Mutations in a minibinder against a bacterial methyltransferase

The target is a bacterial methyltransferase, or possibly one domain of it. The binder is a helical miniprotein of 93 residues.

Target sequence: MPSTYEKIYAVVKKIPYGRVATYGQVAGLAGIPRQARQVGYALNHLTDNDIPWHRVINARGEISGRSNPDYARLQRILLEEEGITFSPDGRTSLTRFLWKP

Starting binder sequence: DDEEELDREFRRLVFQAKRYLRRDHDPEKARRQIRLMERTVRRFRRVLRRLPRRRRRYYERRYYVMNVVVEFMKRQAERLERRERRRRRRRDR

Predicted complex (target, then binder):
């Protein structure tokens, strides 16, 4: 039986290059729709370098500011390399870039 | 094959960067982590140079991103070192 973290990682692994998912969307697809915070915890505890953690952002289209700002900067570098664009206010277009599984 | 190795080395660099940014690093640990990341970039470049020219372009963009990430980490490590030197000078006064 996969753990809660394993269910989350399986969903995140499916997010395509050049697309993003929200924490709530990942939680829903992982079978824990009211536990979006668990997605953040799982991604902080990653031990597998195959999981595209950088493709998960908040529901406002922002990189979460809770963690180290340098971490947010790294995430932005990775997303921009994939063609995802951010406005000056730090938001990306979910209309354009949200994963539609 | 060489493309699989390039993909693995890129993911390795991203993982190394993520681990570094967990704020628990002192300057010595930061320097050690930077050296590991630089080795990863060098391995990537070596494999990249073996690819036929037509297949290189995608991985050249990846190589560029890897170097941007390493330079960003170096700047963070430099800030840690400056802070530590200032703290030591105050204690020694």
């Amino acid at each position: 039986m996969p753990s809660t973290y394993e269910k989350i990682y399986a969903v995140v692994k499916k997010i395509p290059y050049g697309r993003v998912a929200t924490y709530g969307q990942v939680a829903g697809l992982a079978g824990i729709p009211r536990q979006a915070r668990q997605v953040g915890y799982a991604l902080n505890h990653l031990t597998d370098n195959d999981i595209p953690w950088h493709r998960v952002i908040n529901a406002r289209g922002e990189i979460s500011g809770r963690s180290n700002p340098d971490y947010a900067r790294l995430q932005r570098i990775l997303l921009e390399e994939e063609g995802i664009t951010f406005s000056p206010d730090g938001r990306t277009s979910l209309t354009r870039f949200l994963w539609k599984p | 094959d060489d493309e699989e190795e390039l993909d693995r080395e890129f993911r390795r660099l991203v993982f190394q960067a993520k681990r570094y940014l967990r704020r628990d690093h002192d300057p010595e640990k930061a320097r050690r982590q930077i050296r590991l990341m630089e080795r990863t970039v060098r391995r990537f470049r070596r494999v990249l140079r073996r690819l036929p020219r037509r297949r290189r372009r995608y991985y050249e963009r990846r190589y560029y991103v890897m170097n941007v990430v390493v330079e960003f980490m170096k700047r963070q490590a430099e800030r840690l070192e400056r802070r530590e030197r200032r703290r030591r000078r105050r204690r020694d006064r």

The site on the target combines a hydrophobic patch (W53, Y71, L74, I77, L78), charged helical residues (D70, R73, E81) and a largely polar stretch from L43 to D50, with Y17 and N68 in other loops. The binder meets it with helices 1 and 3. All structures and outcomes here are computed by a structure prediction model, and real binding may differ. Each candidate is made from, and compared with, the reference: the best design so far, initially the starting binder. Mutations are always in the binder.

1. R22->L/R79->K changes both contacting helices. In helix 1, R22 hydrogen-bonds to the backbone of target N44, and in helix 3, R79 forms a salt bridge with target D70. The candidate ranks far worse, and the model cannot place it reliably. Leucine has no side-chain donor for the N44 backbone, and lysine has a shorter reach than arginine, but this pair cannot show which matters.

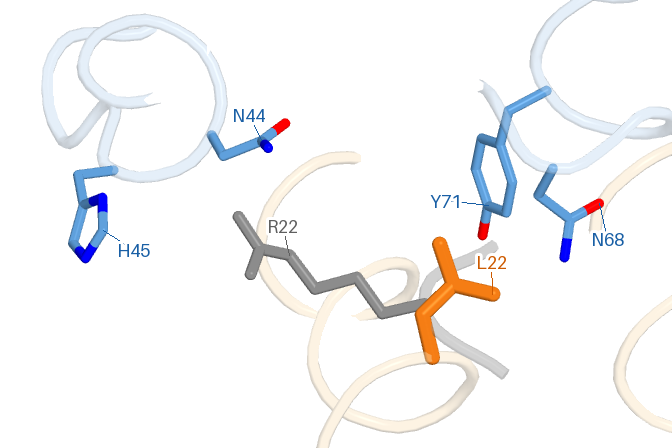
R22->L near target N44, H45, N68 and Y71, with the old side chain in gray, the new one in orange and target residues in blue. In every panel, a dashed line is a polar contact in that particular model; only those that persist from model to model count as bonds in the text.

2. L21->F enlarges a helix 1 residue that packs against target D70, Y71 and L74, and whose backbone hydrogen-bonds to target N68. This design ranks worse, with an uncertain binding mode. Both side chains are hydrophobic, so shape is the likely problem: a rigid ring may not fit where leucine does.

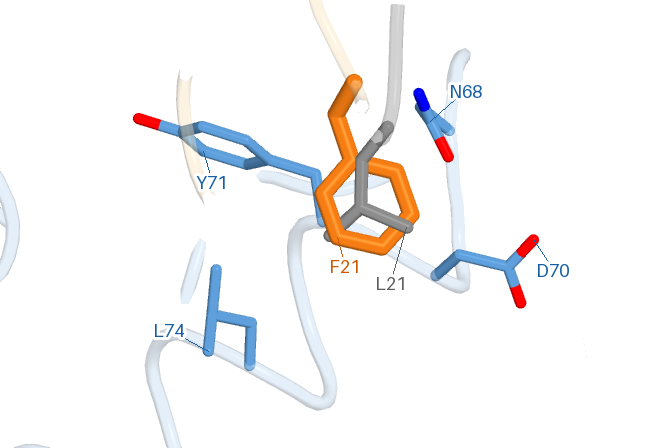
L21->F among target N68, D70, Y71 and L74.

3. Q76->R puts a positive charge in helix 3, where the neutral glutamine rests against target D70. The candidate is predicted to bind far better and becomes the reference. R76 forms a salt bridge with D70. Elsewhere, binder F72 gains contact with target L74, while binder K18 loses its packing against target L46. The gain probably comes from giving the carboxylate a complementary charge at a position already within reach.

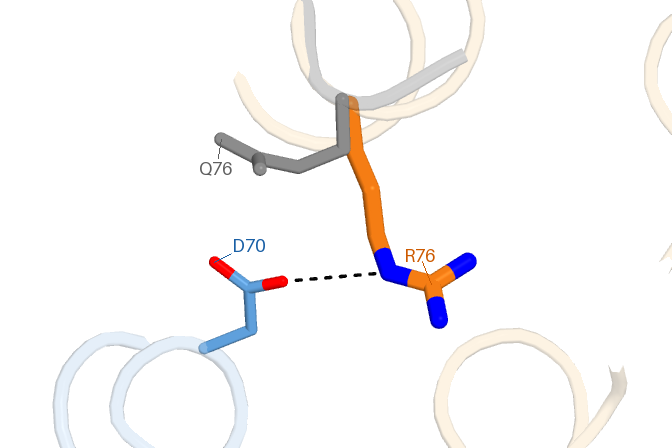
Q76->R beside target D70.

4. R22->L is now made alone. In the new reference, R22 lies against target N44 and hydrogen-bonds to its backbone. The ranking is far worse, and no dependable complex emerges. The leucine is therefore harmful without any change at position 79, perhaps through the lost hydrogen bond, or because a branched hydrophobic group fits this polar edge poorly.

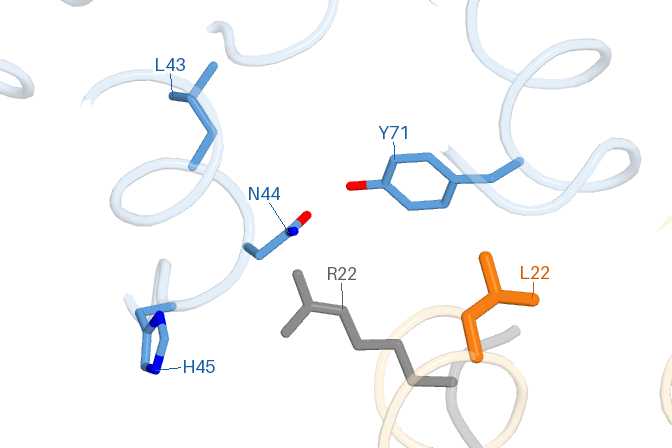
R22->L near target L43, N44, H45 and Y71.

5. K18->L replaces a helix 1 lysine that packs against target W53 and Y71 and hydrogen-bonds to Y71 and the backbone of target L43. Predicted binding is far worse, and the binder's placement becomes uncertain. Lysine seems to serve a double purpose, laying its hydrocarbon stem against aromatic rings while its amine reaches polar partners. Leucine can offer only the packing.

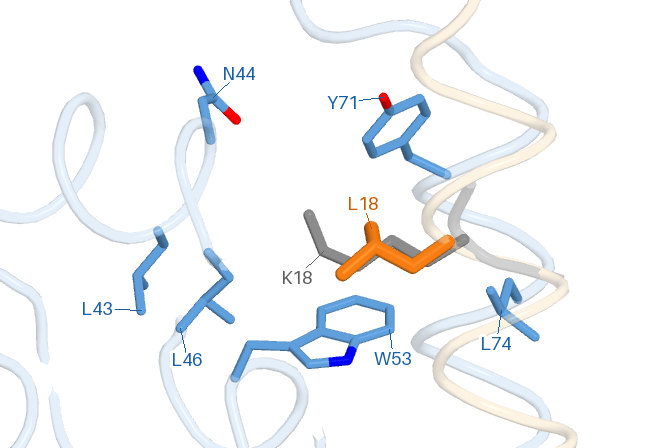
K18->L surrounded by target L43, N44, L46, W53, Y71 and L74.

6. Y58->L/R62->E alters helix 3, where Y58 packs against target Y17 and R62 forms a salt bridge with target E81. This pair ranks far worse and yields no trustworthy arrangement of the chains. A glutamate facing E81 would turn attraction into repulsion, although the loss of the aromatic ring at position 58 may also contribute.

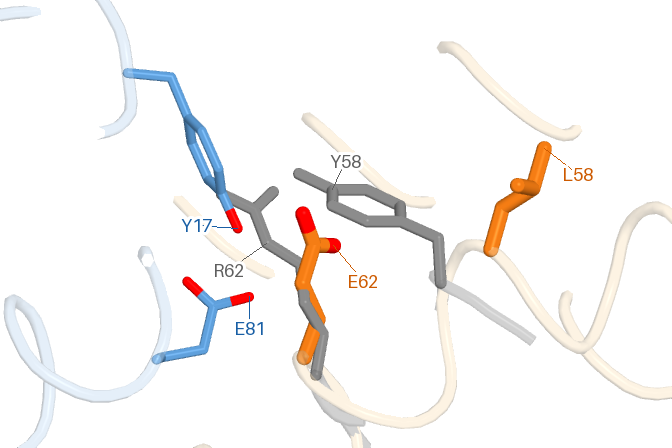
Y58->L/R62->E near target Y17 and E81, with the variant laid onto the earlier design's pose.

7. F15->R/R62->H removes the helix 1 ring that lies along target T47, D48 and N49, together with the arginine paired with target E81. The candidate ranks far worse, with no clear docking position. Arginine may cover the loop less well than phenylalanine, despite the acidic residues there, and histidine is short and mostly uncharged at neutral pH. Either change could be responsible.

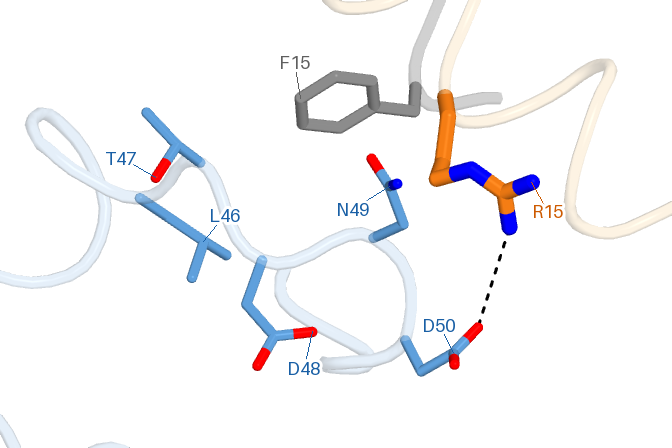
F15->R against the target loop of L46, T47, D48, N49 and D50.

8. R22->F puts an aromatic ring in place of the arginine that touches target N44 and bonds to its backbone. The result ranks far worse, and the modelled complex is unreliable. Together with the leucine result, this suggests that large hydrophobic groups do not suit this position, even with target Y71 nearby.

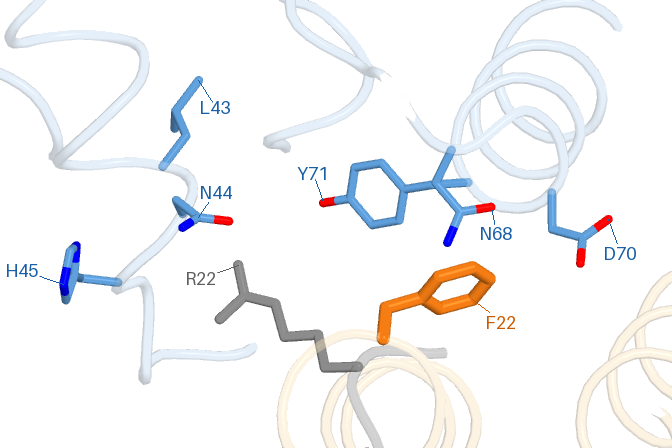
R22->F near target L43, N44, H45, N68, D70 and Y71.

9. R22->A/R79->K trims the side chain bonded to target N44 down to a methyl group and shortens the one paired with target D70. The candidate ranks better, and both mutations pass into the reference. A22 only grazes target Y71, K79 has no lasting contact, and a close approach between the like charges of binder R75 and target R73 disappears. That relief may help, but neither mutation can be credited alone. The N44 hydrogen bond is dispensable here, so the earlier losses at position 22 more likely reflect hydrophobic bulk.

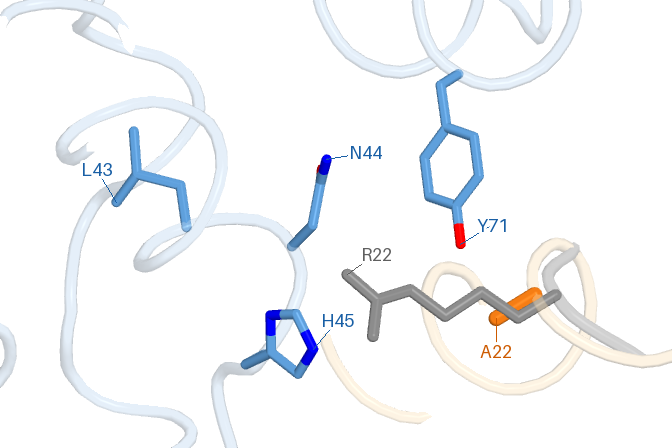
R22->A near target L43, N44, H45 and Y71.

10. R62->K/F72->L makes two conservative changes in helix 3. R62 packs against and forms a salt bridge with target E81, while F72 touches target D70, R73 and L74. This design is predicted to bind better and takes over as the reference. K62 keeps the salt bridge, L72 still packs against R73 and L74, and binder V68 now reaches target I77. The smaller leucine may let the helix settle closer, though the contributions of the mutations are not separated.

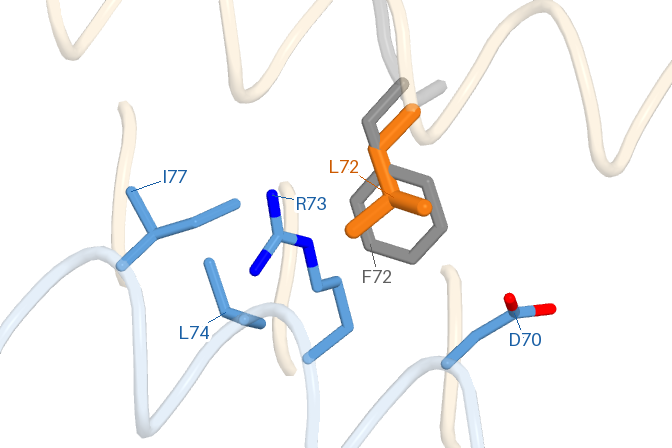
F72->L facing target D70, R73, L74 and I77.

11. A22->L/N67->I adds hydrophobic bulk in helices 1 and 3, at positions with no consistent target contact. It ranks far worse, and the model finds no convincing way to dock it. The loss agrees with the earlier leucine results at position 22, although the isoleucine is untested alone. A residue that makes no contact is not necessarily free to grow.

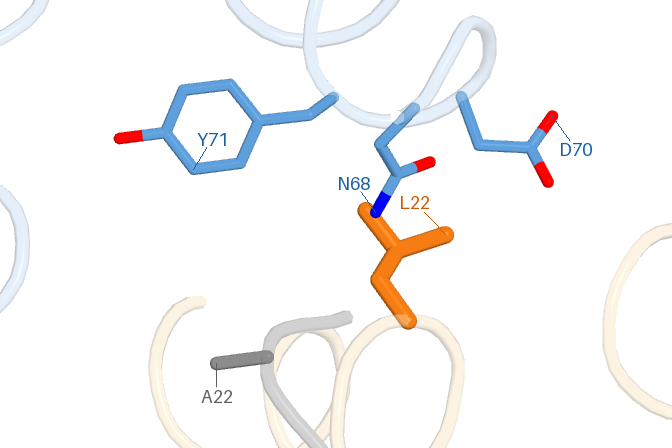
A22->L near target N68, D70 and Y71, with the variant laid onto the earlier design's pose.

12. R61->F/L72->E again changes helix 3. In the reference, R61 hydrogen-bonds to target Y17 and forms a salt bridge with target E81, and L72 packs against target R73 and L74. Predicted binding falls far below the reference, leaving the pose in doubt. Phenylalanine cannot replace the polar bonds of R61. Glutamate could in principle pair with R73, but it also brings charge next to hydrophobic L74 and acidic D70. Both changes are plausible causes.

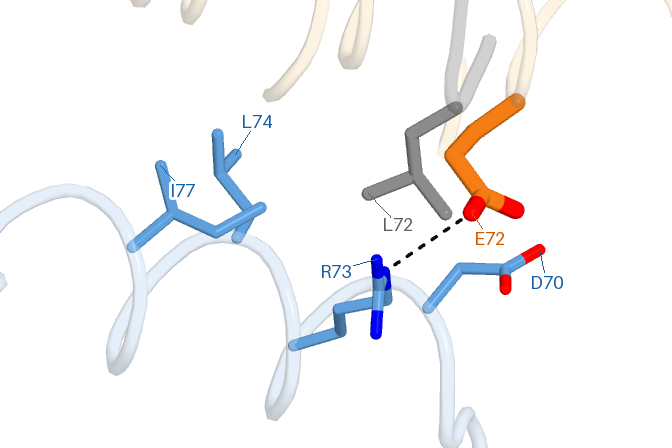
L72->E facing target D70, R73, L74 and I77.

13. R11->K/K18->L changes helix 1. R11 rests against target N49 and D50, while K18 packs against target L46 and W53 and hydrogen-bonds to target Y71 and the L43 backbone. The candidate ranks far worse. K11 forms a salt bridge with D50, L18 packs against W53 and Y71, and the backbone of binder A22 gains a hydrogen bond to Y71. These new contacts apparently fail to make up for the missing amine at position 18.

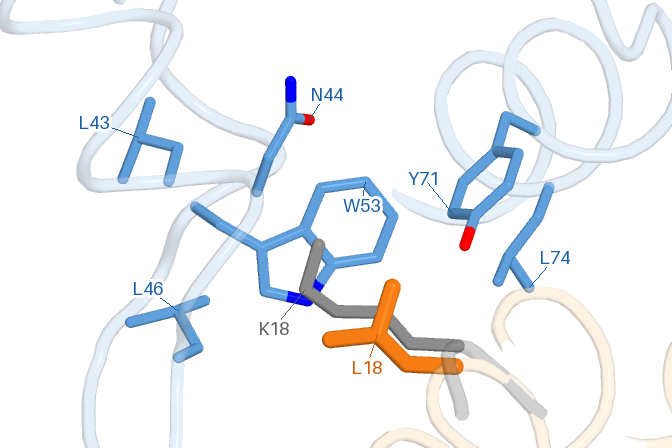
K18->L, from the double mutant, among target L43, N44, L46, W53, Y71 and L74.

14. K18->L alone replaces the same lysine, with its bonds to target L43 and Y71 and its packing against target L46 and W53. It too ranks far worse. L18 touches W53 and Y71 but loses the hydrogen bonds and the L46 contact. This mutation is thus sufficient for a large loss without R11->K, and the likely cause is that hydrophobic contact cannot substitute for the polar bonds.

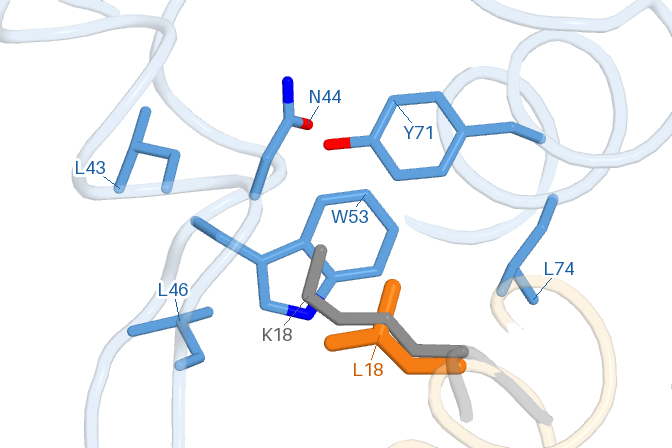
K18->L, as a single mutation, among target L43, N44, L46, W53, Y71 and L74.

15. L36->E introduces a negative charge in helix 2, at a position with no persistent target contact. The ranking is essentially unchanged, and the reference is retained. E36 also stays clear of the target, which probably explains why such a marked chemical change has so little effect.

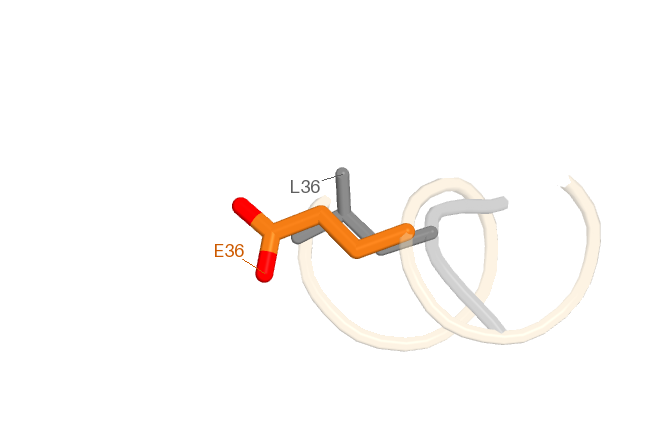
L36->E, with no target residue close enough to be drawn.

16. K18->V/L21->F replaces the lysine bonded to target L43 and Y71 and the leucine packed against target D70, Y71 and L74. The combination ranks far worse and has no well-defined position on the target. Valine is short and lacks the amine, and L21->F is already unfavorable alone, so both may contribute.

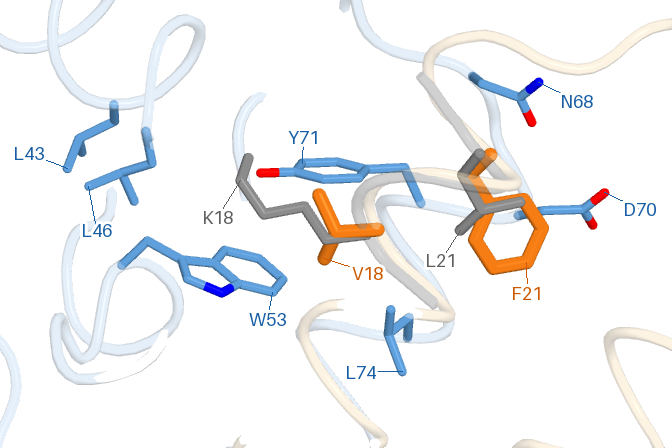
K18->V/L21->F among target L43, L46, W53, N68, D70, Y71 and L74.

17. R19->Q removes a positive charge from helix 1, at a residue that does not regularly touch the target. The candidate ranks about level with the reference and is not carried forward. Q19 just brushes target L46. Unlike its neighbor K18, this position seems to contribute little to the interface.

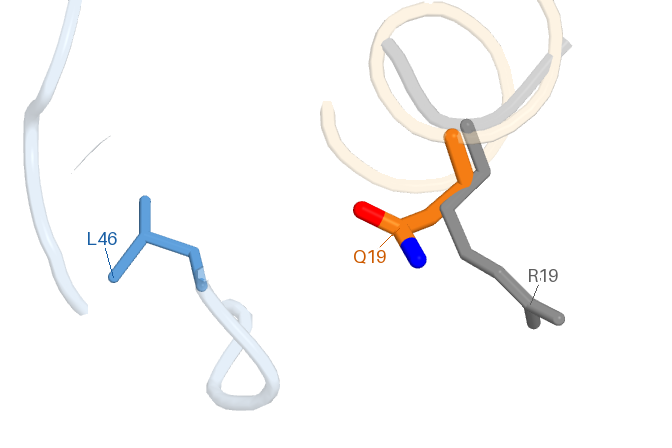
R19->Q beside target L46.

18. K18->Y/L72->K replaces the lysine that packs against target L46 and W53 and bonds to target L43 and Y71, along with the leucine resting on target R73 and L74. The design is predicted to bind far worse, and its orientation is unresolved. Tyrosine can donate a hydrogen bond, but its rigid ring probably cannot follow the path of lysine. K72 would also bring positive charge close to R73, so the cause remains ambiguous.

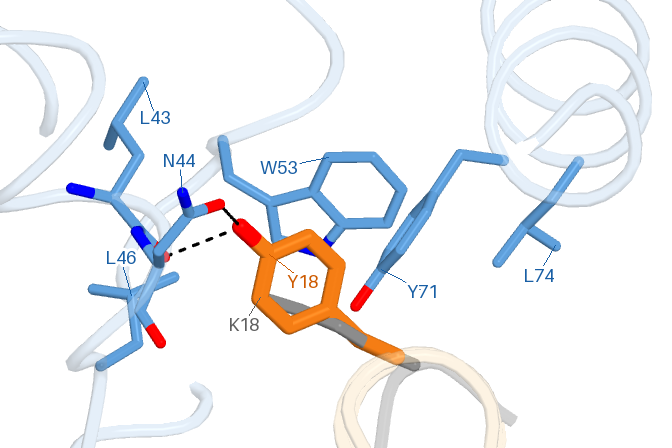
K18->Y among target L43, N44, L46, W53, Y71 and L74.

The best design overall is candidate 10, which carries R22->A/R62->K/F72->L/Q76->R/R79->K. It ranks far better than the starting binder, and its interface is predicted with confidence.

Final binder sequence: DDEEELDREFRRLVFQAKRYLARDHDPEKARRQIRLMERTVRRFRRVLRRLPRRRRRYYERKYYVMNVVVELMKRRAEKLERRERRRRRRRDR

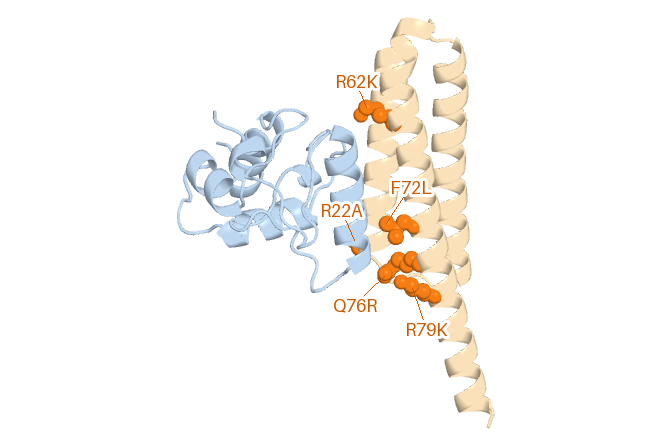
The whole final complex, with the target in pale blue, the binder in pale orange and side chains that differ from the start as orange spheres.

Against this target, the predictions favor a closely fitted hydrophobic center bordered by positive charges. Binder F10, V14, A17, L21, V68, V69 and L72 cover the patch formed by target W53, Y71, L74, I77 and L78. Leucine is preferred to phenylalanine at position 21, and leucine at 72 is part of an improving pair. Binder position 18 favors lysine, which combines packing with hydrogen bonds to target Y71 and the L43 backbone. At the border, arginine at binder position 76, paired with target D70, gives the clearest single gain, while binder R61 and K62 meet target E81. Binder F15 and R11 cover the target loop from L46 to D50, and binder Y58 rests on target Y17, although none of these is tested alone.

The predictions disfavor replacing binder K18 with a hydrophobic residue, and placing leucine or phenylalanine at position 22, where alanine or arginine is accommodated. With less certainty, since the evidence comes from double mutations, they also argue against a charge at position 72 and against losing the positive charges facing target E81. Binder positions 19 and 36 tolerate the substitutions tried, with no evident benefit.